Researcher: What is the target, and where does the binder sit?

Modeller: It is a DUF6950 domain-containing protein from Hyphomicrobiales, possibly just one domain of it. The site combines a helical face, carrying both charged and hydrophobic side chains, with neighbouring strands and loops.

Researcher: The target sequence is: MRIKGWERELRLVVEKHIALPSAYGISDCYIIADDAVEAVTGKRMFTGARGYRTAAGAAKKLRKRGFLTVADAFAARFAEIPAMMAQRGDIGVIHQPNGDVTGGVFTGLGFFTRDGDRAVFLPCTDVARAFRVD

The starting binder is a nanobody, numbered sequentially along its chain: EVQLVESGGGLVQAGGSLRLFCAASGFTISDDYIAWLRQAPGKRREWVALITTSGITNYADSVKDRFTISRDNAKNTVSLQMNSLKPEDTAIYFCARWDESDDSLWGQGTQVTVSS

The predicted pose of the binder on its target:
Amino acid sequence: MRIKGWERELRLVVEKHIALPSAYGISDCYIIADDAVEAVTGKRMFTGARGYRTAAGAAKKLRKRGFLTVADAFAARFAEIPAMMAQRGDIGVIHQPNGDVTGGVFTGLGFFTRDGDRAVFLPCTDVARAFRVD
Amino acid sequence: EVQLVESGGGLVQAGGSLRLFCAASGFTISDDYIAWLRQAPGKRREWVALITTSGITNYADSVKDRFTISRDNAKNTVSLQMNSLKPEDTAIYFCARWDESDDSLWGQGTQVTVSS
């Protein structure tokens, strides 16, 4: 269930991550999605899933829960929906050409995510899988 | 009535510069996040730049060293300075408001054409 004022909280998540460096455990594809989920619902996706500082640490947190990618984590927490049906505040993933899976959140300006060392808005049509946040 | 109106578009040669303006009426432009987006013929609309209520700016990778978004609160406008223009920057440019209620408001757009 979405909290009152979640739209404002989501804009604050966007501003926060624009100001932060790309760094595992600070601002990365999981943290952006998890911050967005907290903005929309008032709760983080999983207890104890943060606290890593490296790619290996992030992968270890996922593997402890039986997940290979952030998409598995999102699918375990939320119902998957057709990407064309995603709304602002829903989360999703982009499949990179090199096989990487990049998480983010749908906004009124596009799909907000990290691309290299920057937080950016990508076209929503680039999103491969989407998940209803409620 | 609440409006955004873009201006400053035109024809320019590659390597040239243009400055676009987004004028707000019916609301105070500094109360909302303002973005520039663009759409080339046959392509998807893409985000170009953002300025937040606190003045933080961000840019798409394709423009970040060449374009500058700024806000003039006294004139109730946001502008986009576009330098080192390339033919691939040819598009209709839109400004958009992203307010707290996510009640998006879009301008009609202004054409930018960069010739080689």
């Amino acid at each position: 269930m979405r909290i009152k004022g979640w739209e404002r909280e989501l804009r604050l998540v966007v501003e926060k991550h624009i100001a932060l460096p790309s760094a595992y455990g600070i601002s990365d594809c999981y943290i952006i999605a998890d911050d967005a989920v907290e903005a929309v619902t008032g709760k983080r996706m999983f207890t104890g899933a943060r606290g890593y500082r490296t790619a290996a640490g992030a992968a270890k947190k996922l593997r402890k829960r039986g997940f290979l990618t952030v998409a598995d984590a999102f699918a375990a927490r939320f119902a998957e929906i057709p990407a064309m049906m995603a709304q602002r505040g829903d989360i999703g993933v982009i499949h990179q050409p090199n096989g990487d899976v990049t998480g983010g959140v749908f906004t009124g300006l596009g799909f907000f995510t990290r691309d290299g060392d920057r937080a950016v808005f990508l076209p929503c049509t680039d999103v491969a899988r989407a998940f209803r946040v409620d | 009535e609440v409006q955004l109106v873009e201006s400053g578009g035109g024809l320019v040669q590659a390597g040239g510069s243009l400055r676009l303006f987004c004028a707000a009426s019916g609301f105070t432009i500094s109360d909302d996040y303002i973005a520039w987006l663009r759409q080339a013929p046959g392509k998807r609309r893409e985000w170009v730049a953002l300025i937040t209520t606190s003045g933080i700016t961000n840019y798409a990778d394709s423009v970040k060293d060449r374009f500058t978004i700024s806000r003039d609160n006294a004139k109730n406008t946001v502008s986009l300075q576009m330098n080192s223009l390339k033919p691939e920057d040819t598009a209709i440019y839109f400004c958009a408001r992203w307010d707290e209620s996510d009640d998006s408001l879009w301008g009609q757009g202004t054409q930018v054409t960069v010739s080689s």

How do they meet?

Modeller: All structures and binding outcomes here are computed, not measured. The binder's CDR1 and CDR2 meet target Arg11, Glu15 and Ile18, with CDR2 also reaching the strand at Arg118. In CDR3, Trp98 lies against target Arg11, Val14, Thr107, Leu109 and Phe121, while acidic residues pair with target Arg8 and Arg88. The framework adds contacts along one edge.

Researcher: Each step builds on the best design so far and is compared with it. What does Glu100→Leu do in CDR3?

Modeller: Predicted affinity is lower, so the starting design stays. Glu100 forms a salt bridge with target Arg8, which leucine cannot do. The variant has no reliable modelled placement, so blaming the lost charge is an inference.

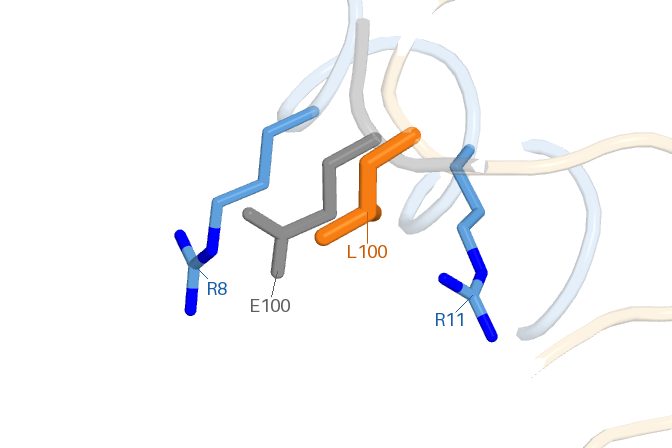
Glu100→Leu near target Arg8 and Arg11, with the old side chain gray, the new one orange and target residues blue. Throughout, dashed lines are the polar contacts of just the one model drawn; the text goes by what most predictions agree on, which may be fewer bonds.

Researcher: And Thr52→Ile in CDR2?

Modeller: It is predicted to be neutral and is not kept. Isoleucine still touches target Glu15 but lacks threonine's hydrogen bond to it, and the binder's Ser54 loses its bond to Glu15 too. Those bonds may be worth little at this stage.

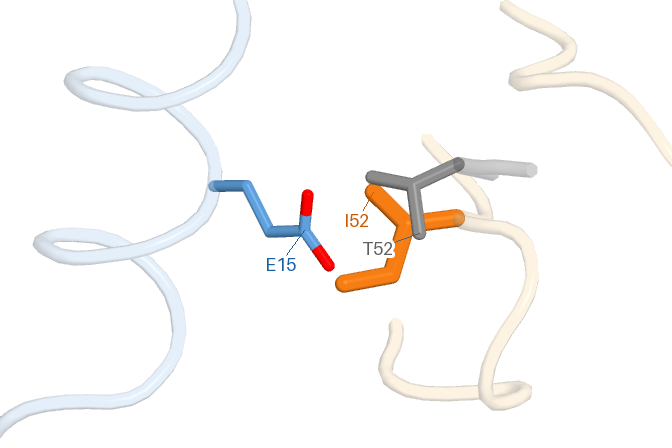
Thr52→Ile beside target Glu15.

Researcher: What about Ser101→Gly in CDR3?

Modeller: This variant is expected to be a stronger binder and becomes the best design so far. Serine only grazes target Glu7, and glycine grazes Glu7 and Arg88. The binder's Asp102 even loses its salt bridge to Arg88. However, the binder's Glu100 shifts toward target Leu10, Arg88 and Thr107, so glycine's flexibility may let the loop settle differently.

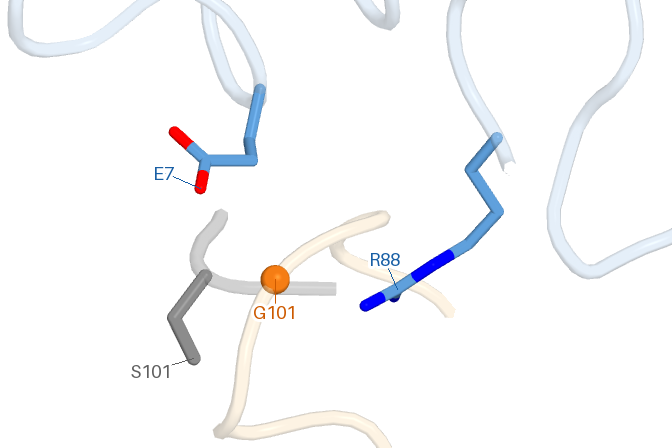
Ser101→Gly near target Glu7 and Arg88.

Researcher: With Gly101 in place, how does Glu100→Leu fare?

Modeller: It is predicted to be strongly deleterious and is dropped. Glu100 now hydrogen-bonds to the backbone of target Gly108, and through its own backbone to Arg88. Leucine's side chain cannot accept a hydrogen bond, which may matter, though the variant's position is uncertain.

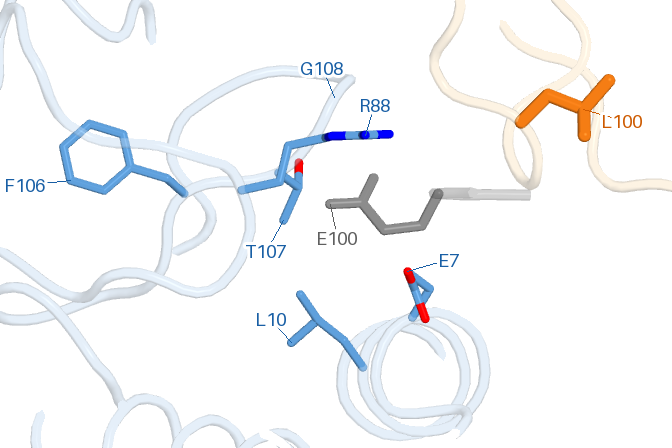
Glu100→Leu laid onto the earlier design's pose, near target Glu7, Leu10, Arg88, Thr107 and Gly108.

Researcher: Suppose Ala35→Met, Asn58→Leu and Glu100→Leu come together?

Modeller: Predicted affinity is much lower, and none is kept. Beforehand, Ala35 in CDR1 touches target Leu109, and Asn58 in CDR2 hydrogen-bonds to Arg118 and the Ala119 backbone. No dependable complex emerges afterwards. Leu100 alone could account for that, so this says little about the other two.

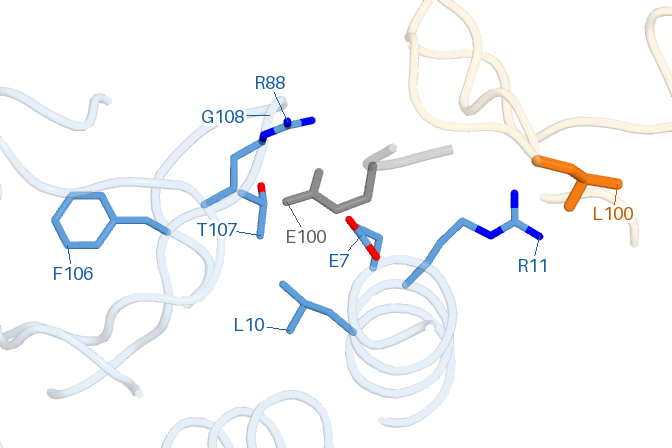
Glu100→Leu laid onto the earlier design's pose, near target Glu7, Leu10, Arg11, Arg88 and Gly108.

Researcher: What happens with Tyr33→Ile in CDR1?

Modeller: The replacement is predicted to be beneficial and is carried forward. Tyrosine lies against target Arg11 and Glu15 and hydrogen-bonds to the latter. Isoleucine gives up that bond but also reaches Val14. Meanwhile the binder's Leu50 and Thr52 meet target Ile18, and its Thr53 backbone bonds to Glu15. A compact, branched side chain seems to let CDR2 fit the helix better.

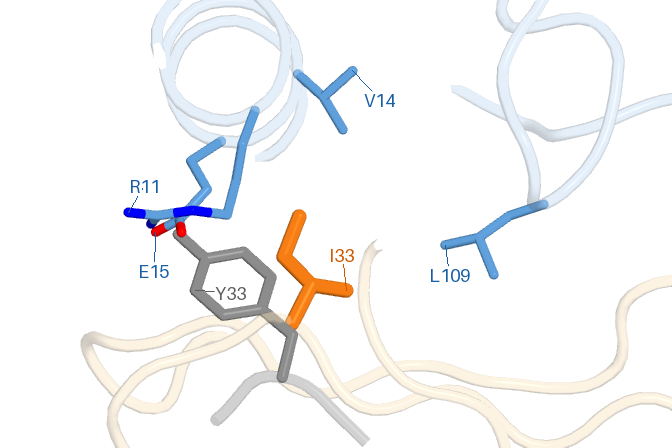
Tyr33→Ile among target Arg11, Val14, Glu15 and Leu109.

Researcher: And Ala35→Met by itself?

Modeller: It is predicted to be very harmful, so alanine stays. Alanine's methyl group already reaches target Leu109, and there may be no room for anything longer. The methionine variant cannot be placed with confidence, so crowding is only a likely explanation.

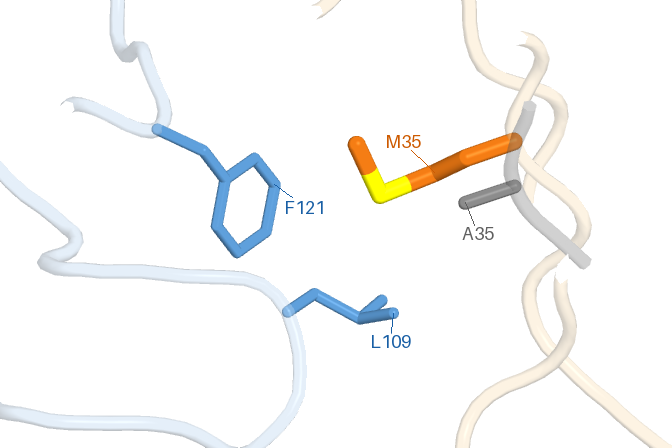
Ala35→Met near target Leu109 and Phe121.

Researcher: How does Tyr59→Arg in CDR2 compare?

Modeller: The result is expected to be a weaker binder and is set aside. Both residues hydrogen-bond to target Arg118 through their backbone, so the contacts do not explain the loss. Positive charge near that arginine may be unfavourable.

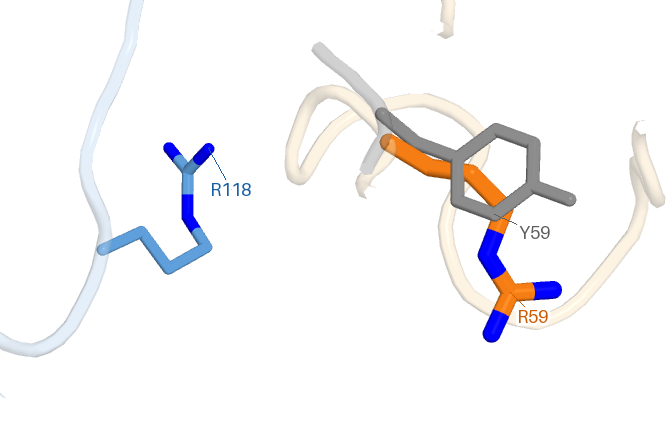
Tyr59→Arg beside target Arg118.

Researcher: What does Thr53→Tyr do in the same loop?

Modeller: Predicted affinity is far lower, and threonine is retained. Thr53 sits against target Glu15, hydrogen-bonding through both backbone and side chain. A large ring probably cannot reproduce that close arrangement, although the variant yields no trustworthy pose to inspect.

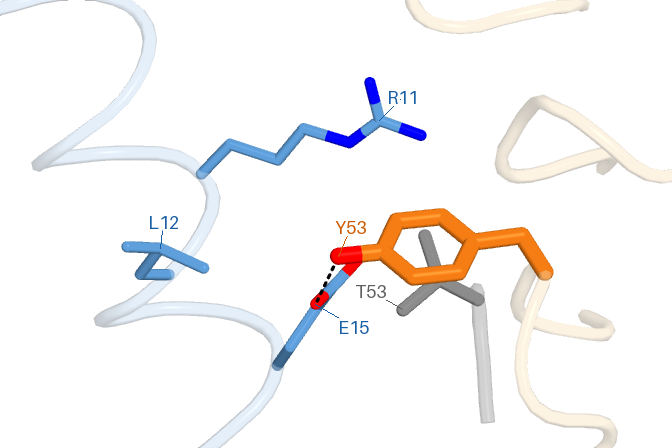
Thr53→Tyr near target Arg11, Leu12 and Glu15.

Researcher: And Thr53→Tyr combined with Ser54→Gly and Asn58→Met?

Modeller: The combination is predicted to be highly deleterious and is discarded. Tyr53 makes a hydrogen bond to target Glu15 but loses the backbone bond and close packing, while Gly54 loses serine's faint touch there. Met58 trades asparagine's hydrogen bonds for contact with target Ile18, Ala119, Val120 and Phe121. The binder's Ile33 also leaves Arg11 and Val14. Tyr53 is the main suspect, given its effect alone.

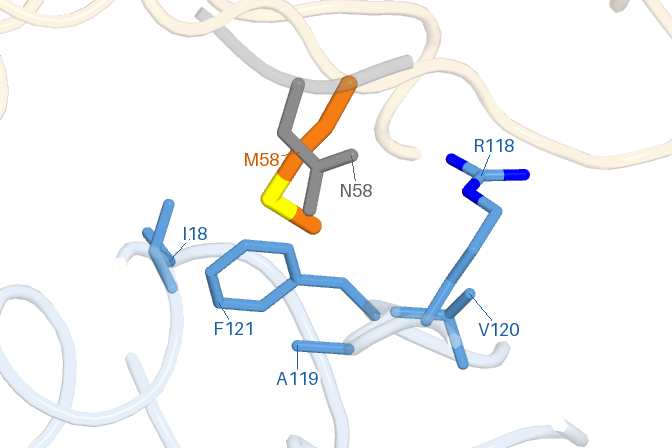
Asn58→Met among target Ile18, Arg118, Ala119, Val120 and Phe121.

Researcher: What about Leu50→Val, Thr52→Ile and Asn58→Leu, all in CDR2?

Modeller: This design is expected to be a much stronger binder, and all three are carried forward. Val50 only brushes target Ile18 and Phe121, which leucine contacts fully. Ile52 keeps threonine's contacts with Glu15 and Ile18. Leu58 exchanges hydrogen bonds to Arg118 and Ala119 for packing against Ile18 and Ala119. A better hydrophobic fit around Ile18 is plausible, but no single replacement can take the credit.

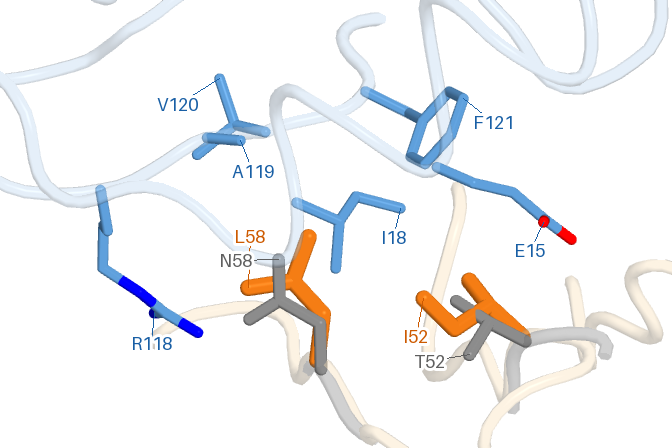
Asn58→Leu and Thr52→Ile near target Glu15, Ile18, Arg118, Ala119 and Phe121.

Researcher: On that background, what does Tyr59→Trp do?

Modeller: It is predicted to be harmless, with no clear gain, so tyrosine stays. The backbone hydrogen bond to target Arg118 persists. Since that bond does not involve the side chain, one aromatic ring can apparently stand in for another.

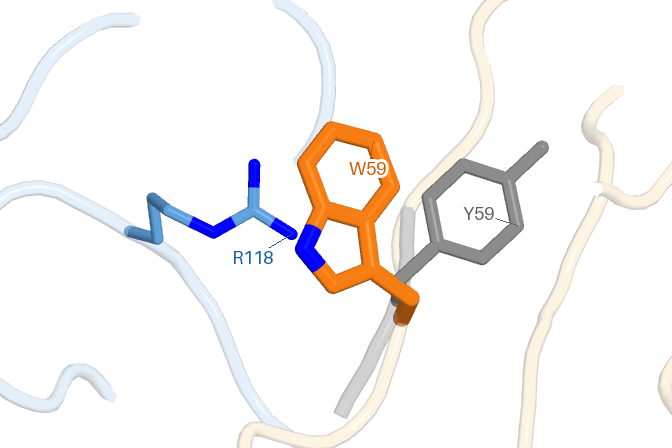
Tyr59→Trp beside target Arg118.

Researcher: How about Ile56→Glu in CDR2, with Trp98→Phe and Gly101→Ile in CDR3?

Modeller: Predicted affinity is much lower, and the set is dropped. Glu56 largely loses isoleucine's contact with target Ala19. Phe98 touches the same residues as tryptophan but lacks the ring NH that bonds to the target's Glu7 backbone. Ile101 barely reaches target Arg88, and the binder's Asp99 loses its backbone bond and packing there, though it gains a salt bridge to Arg11. Any of the three could be responsible.

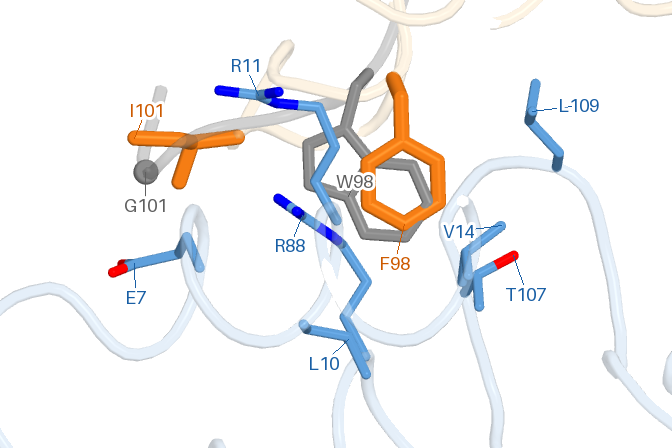
Trp98→Phe and Gly101→Ile near target Glu7, Leu10, Arg11, Val14, Arg88, Thr107 and Leu109.

Researcher: And Ile33→Phe together with Ile52→Thr and Gly101→Ser?

Modeller: The variant is expected to be a far weaker binder, so none is adopted. Phe33 adds contacts with target Ile18 and Leu109, Thr52 touches the same residues as isoleucine, and Ser101 remains at the fringe. Framework Arg44 loses its salt bridge to target Asp126. These contacts hardly explain so large a drop, but restoring a ring at 33 and serine at 101 may undo earlier gains.

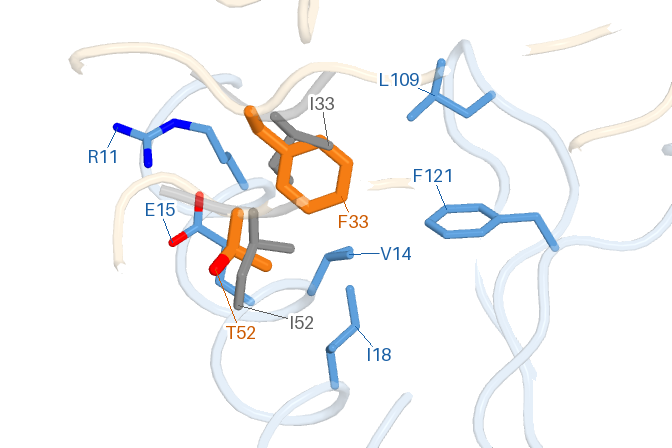
Ile33→Phe and Ile52→Thr near target Arg11, Val14, Glu15, Ile18 and Leu109.

Researcher: What follows from Leu58→Lys, Tyr59→Ser and Gly101→Leu?

Modeller: Together they are predicted to be very harmful and are not kept. Lys58 still touches target Ile18 but loses Ala119, and brings positive charge near Arg118. Ser59 preserves the backbone bond to Arg118, and Leu101 gains one to Arg88. Elsewhere, the binder's Thr53 loses its backbone bond to target Glu15, and its Arg44 loses the bond to Thr125. The individual effects cannot be separated.

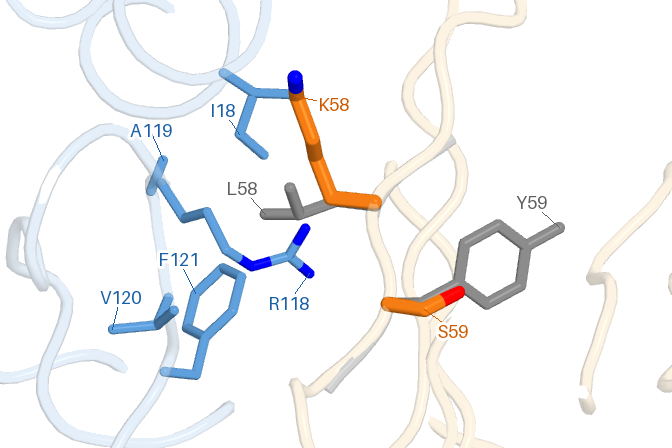
Leu58→Lys and Tyr59→Ser near target Ile18, Arg118, Ala119, Val120 and Phe121.

Researcher: What does Ile56→Tyr do alone?

Modeller: Predicted affinity is lower, so isoleucine remains. Tyrosine keeps the contact with target Ala19 and adds Ile18, while the binder's Val50 gains contact with Phe121. The extra contacts do not explain the loss; perhaps the ring fits this end of the helix awkwardly.

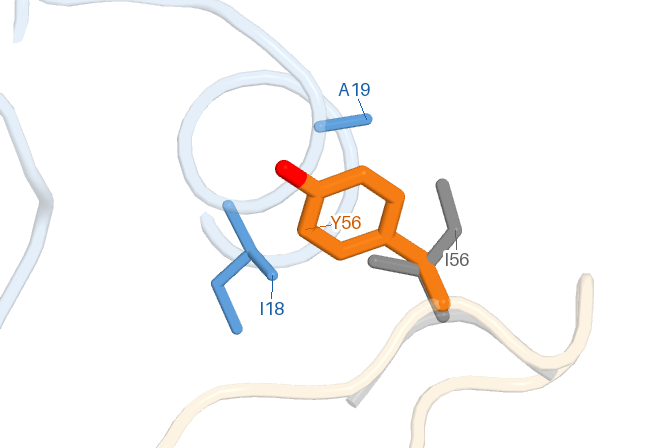
Ile56→Tyr beside target Ile18 and Ala19.

Researcher: And Ile56→Leu?

Modeller: That is predicted to be neutral and is not adopted. Leucine rests against target Ala19 as isoleucine does, suggesting that either medium-sized aliphatic side chain serves. The binder's Asp99 loses its salt bridge to target Arg88 without an evident cost.

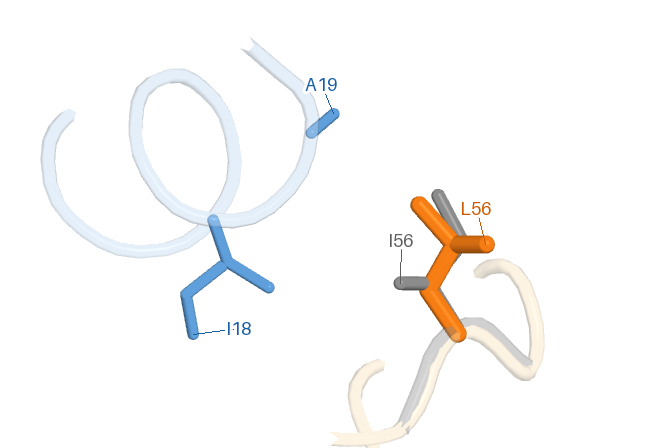
Ile56→Leu beside target Ile18 and Ala19.

Researcher: Which design is best overall?

Modeller: The one carrying Tyr33→Ile, Leu50→Val, Thr52→Ile, Asn58→Leu and Ser101→Gly. Its predicted affinity is far higher than the starting design's, and its interface is modelled with confidence.

Its sequence is: EVQLVESGGGLVQAGGSLRLFCAASGFTISDDIIAWLRQAPGKRREWVAVIITSGITLYADSVKDRFTISRDNAKNTVSLQMNSLKPEDTAIYFCARWDEGDDSLWGQGTQVTVSS

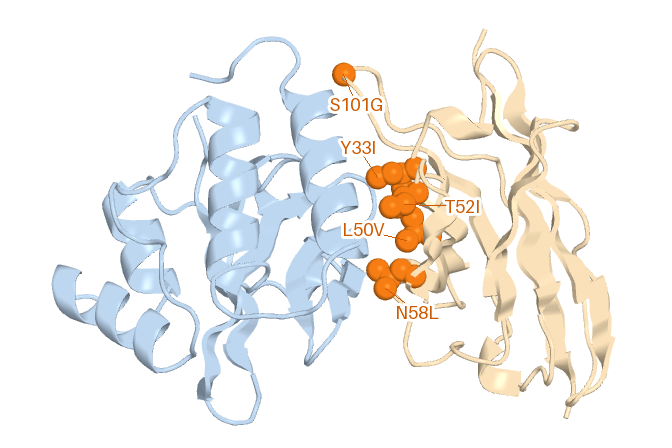
The whole final complex, with the target pale blue, the binder pale orange and side chains that differ from the start as orange spheres.

Researcher: What does this target want from a binder?

Modeller: The predictions favor compact hydrophobic side chains along the helix: binder Ile33 against target Val14, and isoleucine or leucine at 56 against Ala19. Around target Ile18 they favor Val50, Ile52 and Leu58 as a group. Binder Ala35 is best left small, and Thr53 suits target Glu15.

In CDR3 they favor flexible Gly101 and acidic Glu100, which finally pairs with target Arg11, while Asp99 pairs with Arg88. Trp98 lies against target Leu10, Val14 and Leu109, though its contribution is never isolated. Neither are those of framework Trp47, against target Val120 and Phe121, or Arg44 and Asp61, which pair with target Asp126 and Arg118.

The predictions argue against methionine at binder position 35, tyrosine at 53 or 56, leucine at 100, and arginine at 59, where either aromatic tried serves. Here, added contacts alone do not reliably raise predicted affinity; side-chain size and chemistry appear to matter more.